Side-chain changes in a nanobody modelled against a DUF2218 protein

The target was the DUF2218 domain-containing protein from Fulvimarina.

Target sequence: MPASSTTFQTENATRYKQAMAKHFGHKIPVEETESAAVLGFEIGSGTIAITGDGLALTASSASADDLATIEDVLERHLERFAFREEFPKLHWQRAEAGEEG

Starting nanobody, numbered sequentially and not by an antibody scheme: QVQLVESGGGSAQPGGSLRLSCAVSGSTSGISIMGWFRQAPGKQRELVARILRGSGATNYADSVKGRFTISRDNGWNTVYLQSNSLKPEDSAVYYCNVIVFDEETYKVYKYWGQGTQVTVSS

Co-folded model of the target and the binder:
């Protein structure tokens, strides 16, 4: 299954992960753990994971267009929550070993 | 919730150029992908070019690579197709297409324009 990922460096990773999970949880299924949230979109999935220096975001979907839509949705919502800090344009990279690993 | 109006179609000589425009109105904040498709008589509708909002990446049909360029304004209210080195084989109805993530329903919607004719004389 097509997948992509990106990172965002921040000291506020936990706060943003929790805000994203709460926001989307009003409308779609969300599975949250201590270190990650998995968002169940109709068109695929998104993951927000806490790392040592920020967040790792992933998107996966059966189609390239739906994958790109999930990337956009994740990035724009994170930007909205990160309104108090500089938010760079994220660089999403397709995973060559997508669903295999 | 989104309306698309194409313009810029018309007639050209072989080797000429046309610039197609698609004005997008309504709830444009959710747009994720914009693109152009075309359909010649007796043929299926085919992708010409698309541009992704997130990455900015573009894709082109092999038949137009190096000749056509997709672009958009900074607000994503207009998408353009600069069509250079036109050939009679490029004659078709060109359709604007957008893909939108709706913030109210969290669903994805796909919108099409009514099309604009491009005719390249032989």
């Amino acid at each position: 299954m097509p997948a992509s990922s990106t990172t965002f460096q921040t000291e506020n990773a936990t706060r943003y992960k929790q805000a994203m999970a709460k926001h989307f949880g009003h409308k779609i299924p969300v599975e949250e753990t201590e270190s990650a949230a998995v968002l169940g979109f109709e068109i695929g999935s998104g993951t927000i994971a806490i790392t040592g220096d920020g967040l790792a975001l992933t998107a996966s979907s059966a189609s390239a267009d739906d994958l790109a839509t999930i990337e956009d949705v994740l990035e724009r919502h994170l930007e909205r929550f990160a309104f108090r800090e500089e938010f760079p344009k994220l660089h999403w990279q397709r995973a060559e070993a997508g669903e295999e690993g | 919730q989104v309306q698309l109006v194409e313009s810029g179609g018309g007639s050209a000589q072989p080797g000429g150029s046309l610039r197609l425009s698609c004005a997008v109105s309504g709830s444009t904040s959710g747009i994720s992908i914009m693109g152009w498709f075309r359909q010649a008589p007796g043929k299926q509708r085919e992708l010409v070019a698309r541009i992704l909002r997130g990455s900015g990446a573009t894709n082109y049909a092999d038949s137009v690579k190096g000749r056509f360029t997709i672009s958009r304004d900074n607000g994503w209210n207009t998408v353009y197709l600069q069509s250079n080195s036109l050939k009679p084989e490029d004659s078709a109805v060109y359709y604007c297409n957008v893909i939108v993530f709706d913030e109210e329903t969290y669903k994805v919607y796909k919108y099409w324009g009514q099309g604009t004719q491009v005719t390249v004389s032989s």

All structures and outcomes described here were predicted by computation, and real binding may differ.

1. The first candidate, G54S/G56A in CDR2, scored level with the starting nanobody, which remained the working design. G54 had only grazed target D72, whereas serine formed a backbone hydrogen bond to it and rested against target E75. Position 56 stayed at the fringe of target K89. The added contacts brought no evident benefit.

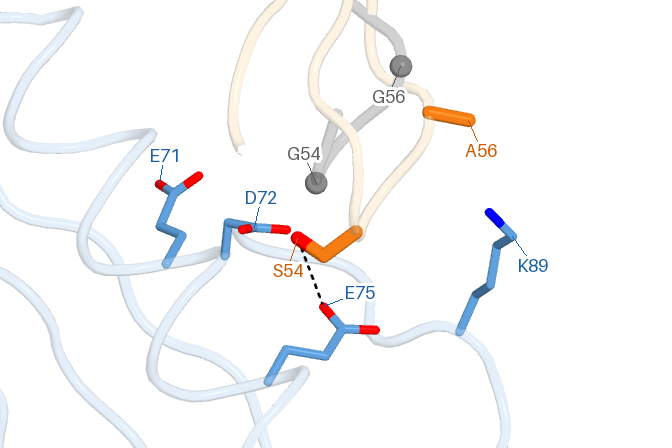
G54S/G56A near target E71, D72, E75 and K89, with old side chains in gray, new ones in orange and target residues in blue. These views use one predicted model apiece and draw its polar contacts as dashes; the text follows the consensus of the predictions, so the two can differ.

2. G54A alone left predicted binding essentially unchanged and was not kept. Alanine made the same backbone hydrogen bond to target D72 and lay against D72, E75 and R76 on the target helix. There was evidently room for a methyl group, but filling it gave no advantage in this design.

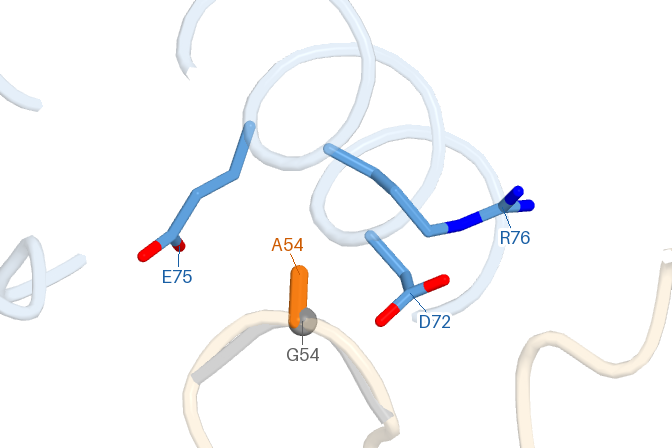
G54A beside target D72, E75 and R76, with the old binder laid onto the new pose.

3. S55G/K107G scored on a par with the working design and was set aside. Binder position 55 was marginal to target K89 in either form, while glycine at 107 in CDR3 gave up the lysine's contact with target E42. Neither side chain appeared essential.

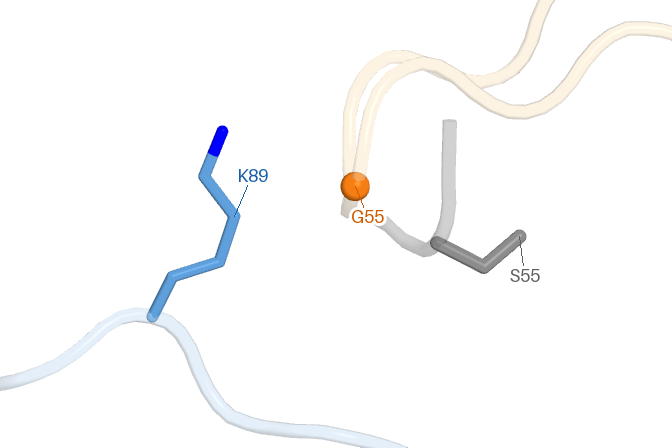
S55G near target K89.

4. L52V in CDR2 was predicted to strengthen binding greatly, and this candidate became the working design. Leucine had rested on target A68, whereas the shorter valine met D72, one helical turn along. Target R76 also gained a backbone hydrogen bond with binder I31 and contact with binder R53. The benefit may therefore have come from the way CDR1 and CDR2 settled on the helix around a β-branched residue.

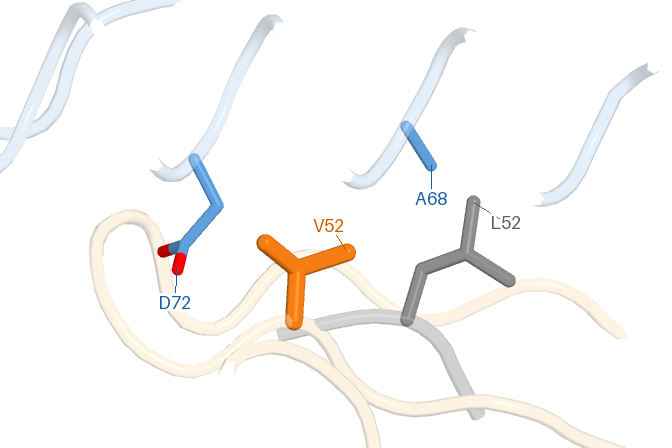
L52V beside target A68 and D72.

5. I99V/E103R in CDR3 scored below the working design and was discarded. Binder residue 99 exchanged contact with target D65 for T69. Binder E103 had formed a hydrogen bond to target H77 and a salt bridge with target R80; arginine lost both and brought a positive charge close to R80. Repulsion was a plausible cause, although the two changes were not separated.

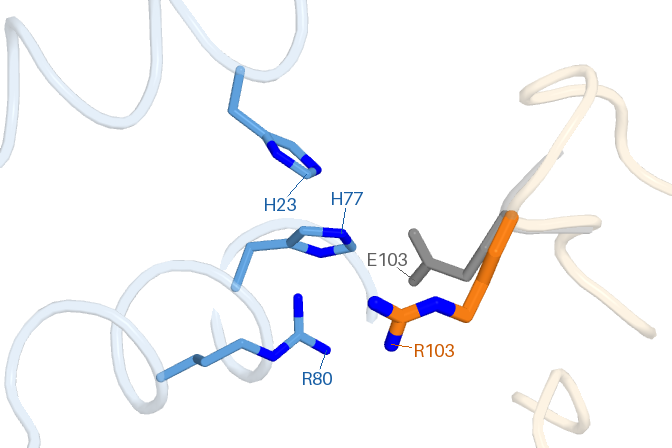
E103R near target H23, H77 and R80.

6. R53M/E103Q was expected to be a much weaker binder and was not retained. Methionine removed a positive charge near target R76, but also the contact that R53 had made with it. Neutral glutamine kept neither the bond to target H77 nor the salt bridge with R80. Binder F101 and V108 also parted from target H77 and T69, respectively, suggesting a wider loosening.

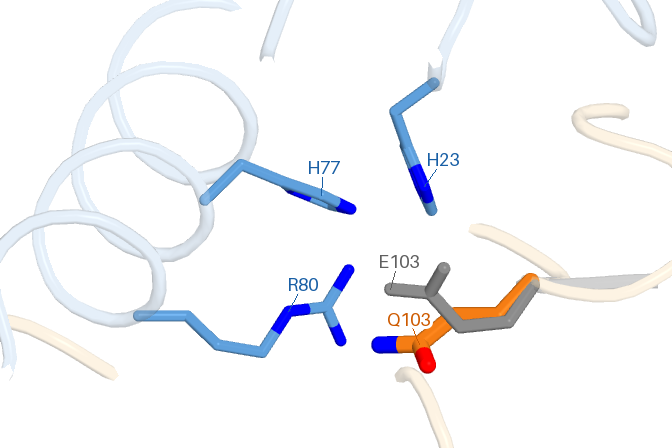
E103Q with target H23, H77 and R80.

7. G30N/S32N in CDR1 was predicted to destabilize the complex markedly and was dropped. N32 preserved the serine's hydrogen bond to target D72 but not its close packing, and N30 lost the glycine's faint contact with target R76. Binder R53 left target R76, and binder F101 left target H77. The two larger residues may have kept the loop from sitting close to the helix.

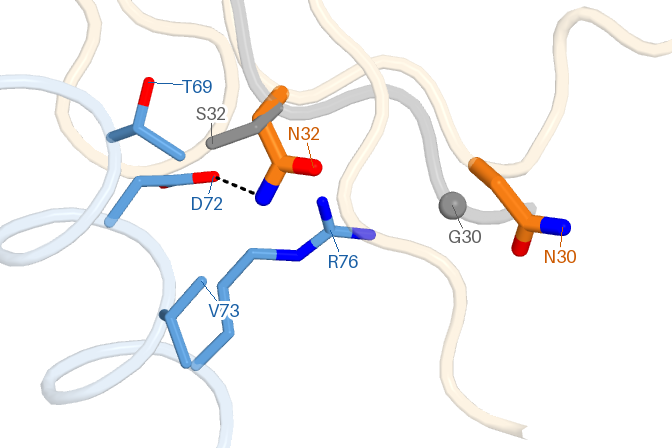
G30N/S32N near target T69, D72, V73 and R76.

8. F101S/K107R made no appreciable difference to predicted binding, so the working design stood. Serine gave up the ring's packing against target F41, V73 and H77, while R107 formed a salt bridge with target E42. Elsewhere, binder E103 gained a salt bridge with target R76 and binder Y106 reached target F41, though hydrogen bonds from binder I31, E103 and E104 were lost. Gains and losses may have cancelled.

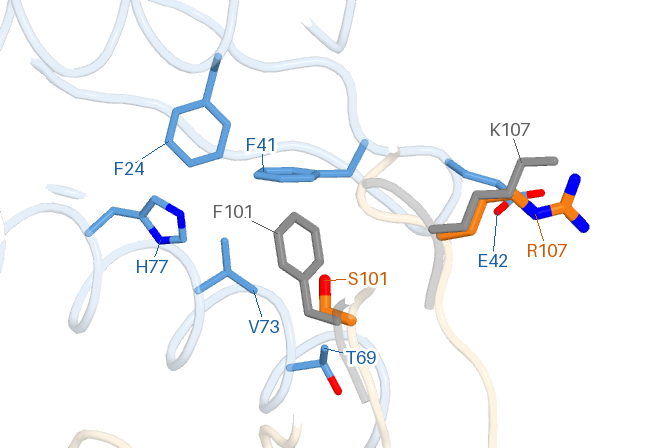
F101S/K107R among target F24, F41, E42, T69, V73 and H77.

9. R53E/V108W scored far below the working design and was rejected. Binder V108 had touched target I43 and T69; tryptophan added F41, I70 and V73, with a hydrogen bond to T69. However, binder I99 and F101 lost target D65 and F41, respectively, perhaps crowded by the large ring. E53 made no lasting contact, despite having a charge complementary to target R76. Either change could have been responsible.

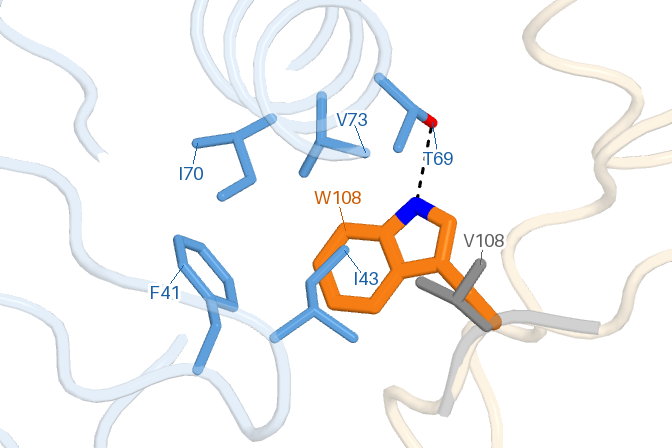
V108W among target F41, I43, T69, I70 and V73.

10. S32D/S55T was predicted to weaken binding severely and was not carried forward. Binder S32 had been hydrogen-bonded to target D72, and S55 had only skirted target D72, E75 and K89. The changed nanobody could not be placed reliably on the target, so no new contacts could explain the result.

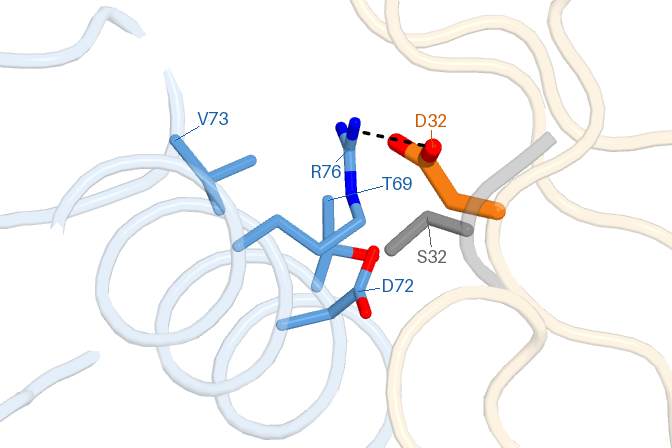
S32D with target T69, D72, V73 and R76.

11. R53Y/G54Y was expected to be a weaker binder, leaving the working design in place. Y54 lay against target R76 and hydrogen-bonded to E79, in place of the glycine's backbone bond to target D72. Y53 lost the arginine's hold on R76. Binder I31 also lost its backbone bond to R76, and binder V108 its contact with target T69. The new contacts apparently did not repay these losses.

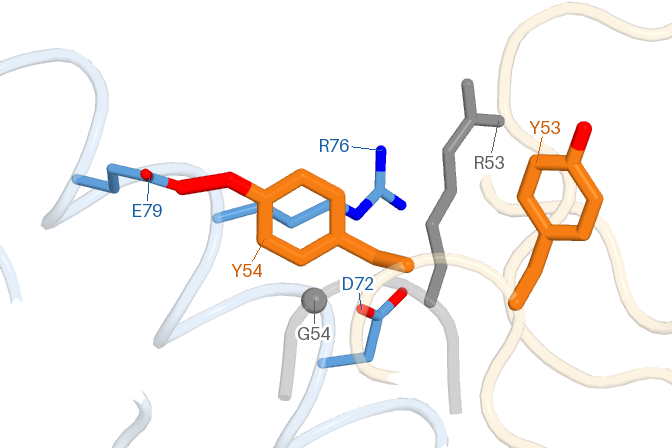
R53Y/G54Y near target D72, R76 and E79.

12. I33V/G54A scored above the working design and replaced it. V33 retained the isoleucine's contacts with target A68 and T69. A54 kept the backbone bond to target D72 and added packing against E75 and R76, while binder R50 reached target A64. Trimming one side chain and enlarging another may have improved the fit along the helix. G54A had been neutral alone, but that was before L52V, so the gain could not be assigned to either change.

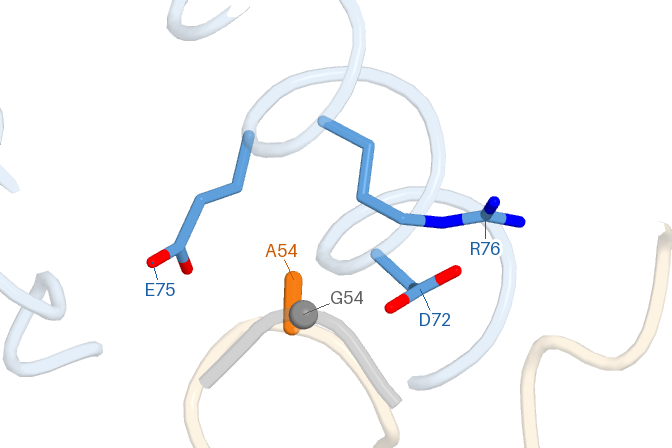
G54A against target D72, E75 and R76.

13. S32V was predicted to destabilize the complex substantially and was discarded. Valine still lay against target T69 and D72, but the serine's hydrogen bonds to D72 and R76 were gone, and binder V33 lost T69. As the only change, it pointed to a need for a polar group beside these charged target residues.

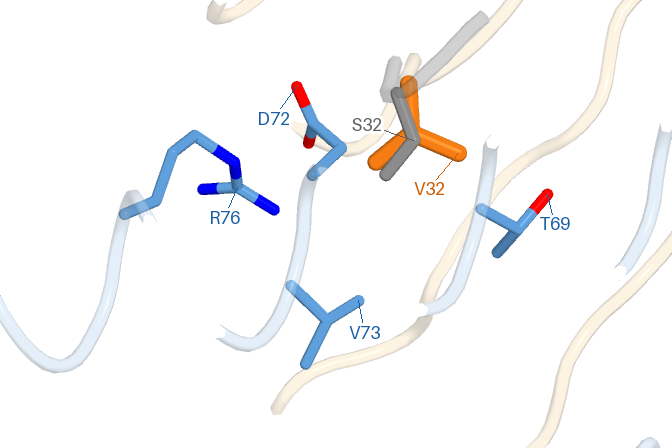
S32V beside target T69, D72, V73 and R76.

14. S29W/A54H scored well below the working design and was not adopted. Like the serine before it, W29 merely brushed target R76, and it came little closer to R80. H54 kept the alanine's contacts and added a hydrogen bond to target E79, while binder E103 gained a salt bridge with R76. These contacts did not account for the large decline.

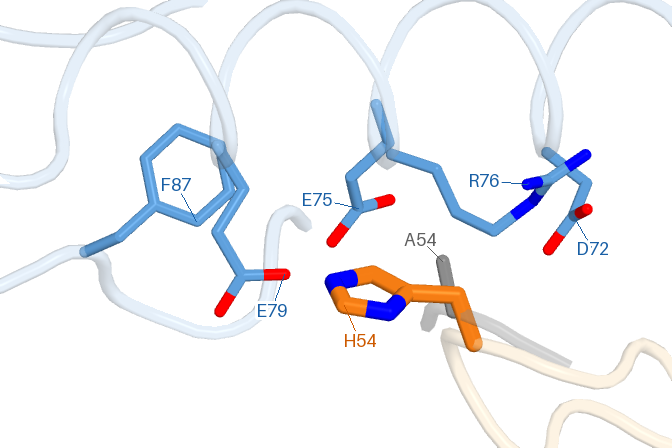
A54H near target D72, E75, R76, E79 and F87.

15. I31L/Y106I was predicted to weaken binding and was set aside. L31 lost the backbone hydrogen bond to target R76. I106 stayed against target F24, K27 and I28 but no longer met H23, and it reached target F41 as binder F101 lost that contact. Binder E103 picked up a hydrogen bond to H23. The cost could have arisen in CDR1, in the rearranged CDR3 packing, or in both.

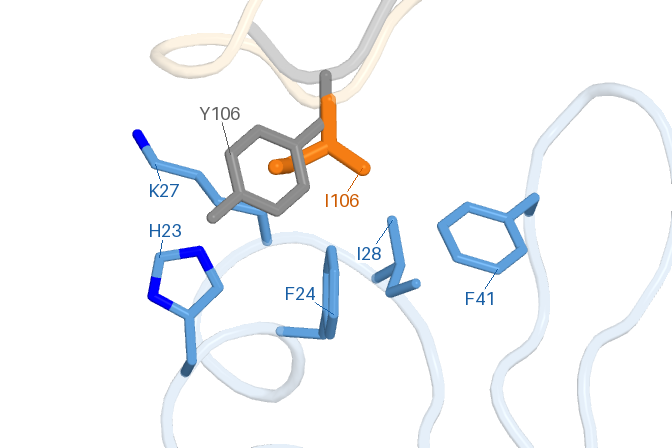
Y106I among target H23, F24, K27, I28 and F41.

16. V52I/Y106M was predicted to stabilize the complex, and both changes entered the working design. Isoleucine, β-branched like valine but longer, spanned target A68 as well as D72. Flexible methionine covered target H23, F24, K27 and I28 as tyrosine had, with binder E103 taking over the hydrogen bond to H23. Binder A54 gained packing on D72 and a backbone bond to target K89, while binder E104 lost its backbone bond to K27. Fuller packing along the helix was a possible explanation, but neither change was tested alone.

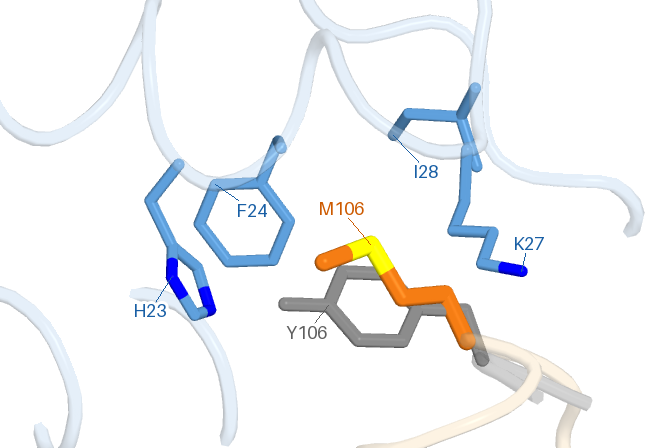
Y106M among target H23, F24, K27 and I28.

17. S32D/T105E scored about the same as the working design and was not kept. Aspartate replaced the serine's hydrogen bonds with a salt bridge to target R76, possibly offset by repulsion from target D72. Binder R53 and A54 stopped packing against R76, while binder F101 and E103 formed polar contacts with it. Position 105 remained peripheral to target K27. The contrast with candidate 10 suggested that the fate of an S32D design depended on its other changes.

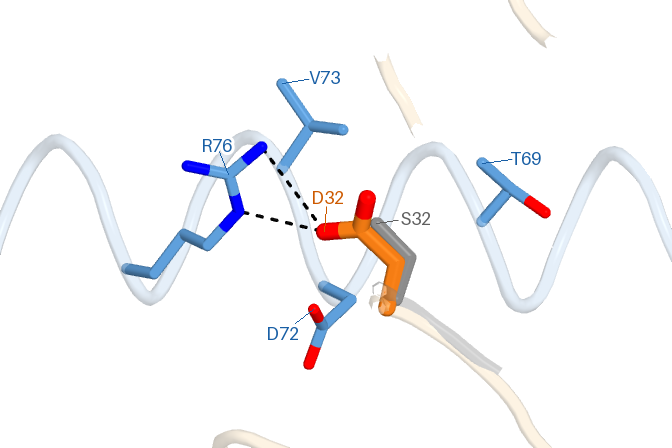
S32D beside target T69, D72, V73 and R76.

The best design was candidate 16, which carried I33V/L52I/G54A/Y106M relative to the start. It was expected to be a far stronger binder than the starting nanobody, and its interface was modelled with confidence.

Final sequence: QVQLVESGGGSAQPGGSLRLSCAVSGSTSGISVMGWFRQAPGKQRELVARIIRASGATNYADSVKGRFTISRDNGWNTVYLQSNSLKPEDSAVYYCNVIVFDEETMKVYKYWGQGTQVTVSS

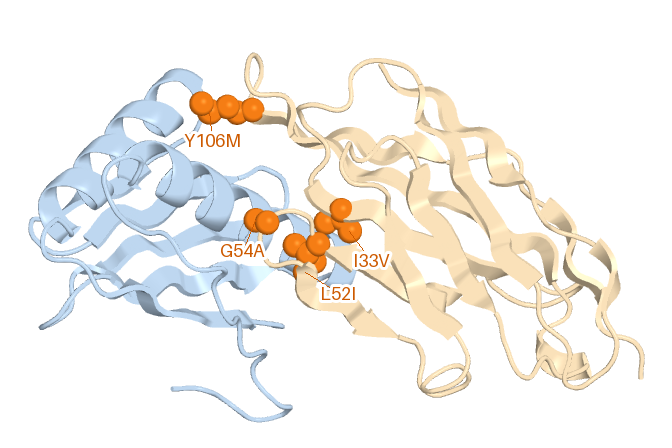
The final complex, with the target in pale blue, the binder in pale orange and the side chains that differ from the start as orange spheres.

The predictions favored a binder seated closely along the target helix from A64 to R80. At binder position 52 they preferred a β-branched hydrophobic residue, valine or isoleucine, against target D72, and L52V was the only gain traced to a single change. Position 32 was best served by a small polar residue, serine, able to bond with target D72 and R76. Compact residues flanked these in the best design, with valine at 33 and alanine at 54, while binder R53 lay against target R76. Binder R50 and K110 supplied positive charges for target D65 and D66, and binder E103 a negative charge for target R80.

In CDR3, the favored design covered the neighbouring surface with hydrophobic side chains. Binder M106 lay on target H23, F24, K27 and I28, binder V108 on target I43 and T69, and binder I99 on target D65 and T69. Binder F101 sat among target F24, F41, V73 and H77, although serine was tolerated there alongside K107R.

The predictions argued most directly against valine at binder position 32. They also disfavored every candidate that replaced R53 or E103, or placed a bulky ring at 54 or 108, though each of these changes came paired with another. Extra contacts alone did not signal stronger predicted binding; the favored changes were modest adjustments of shape that preserved the polar contacts with target D72, R76 and R80.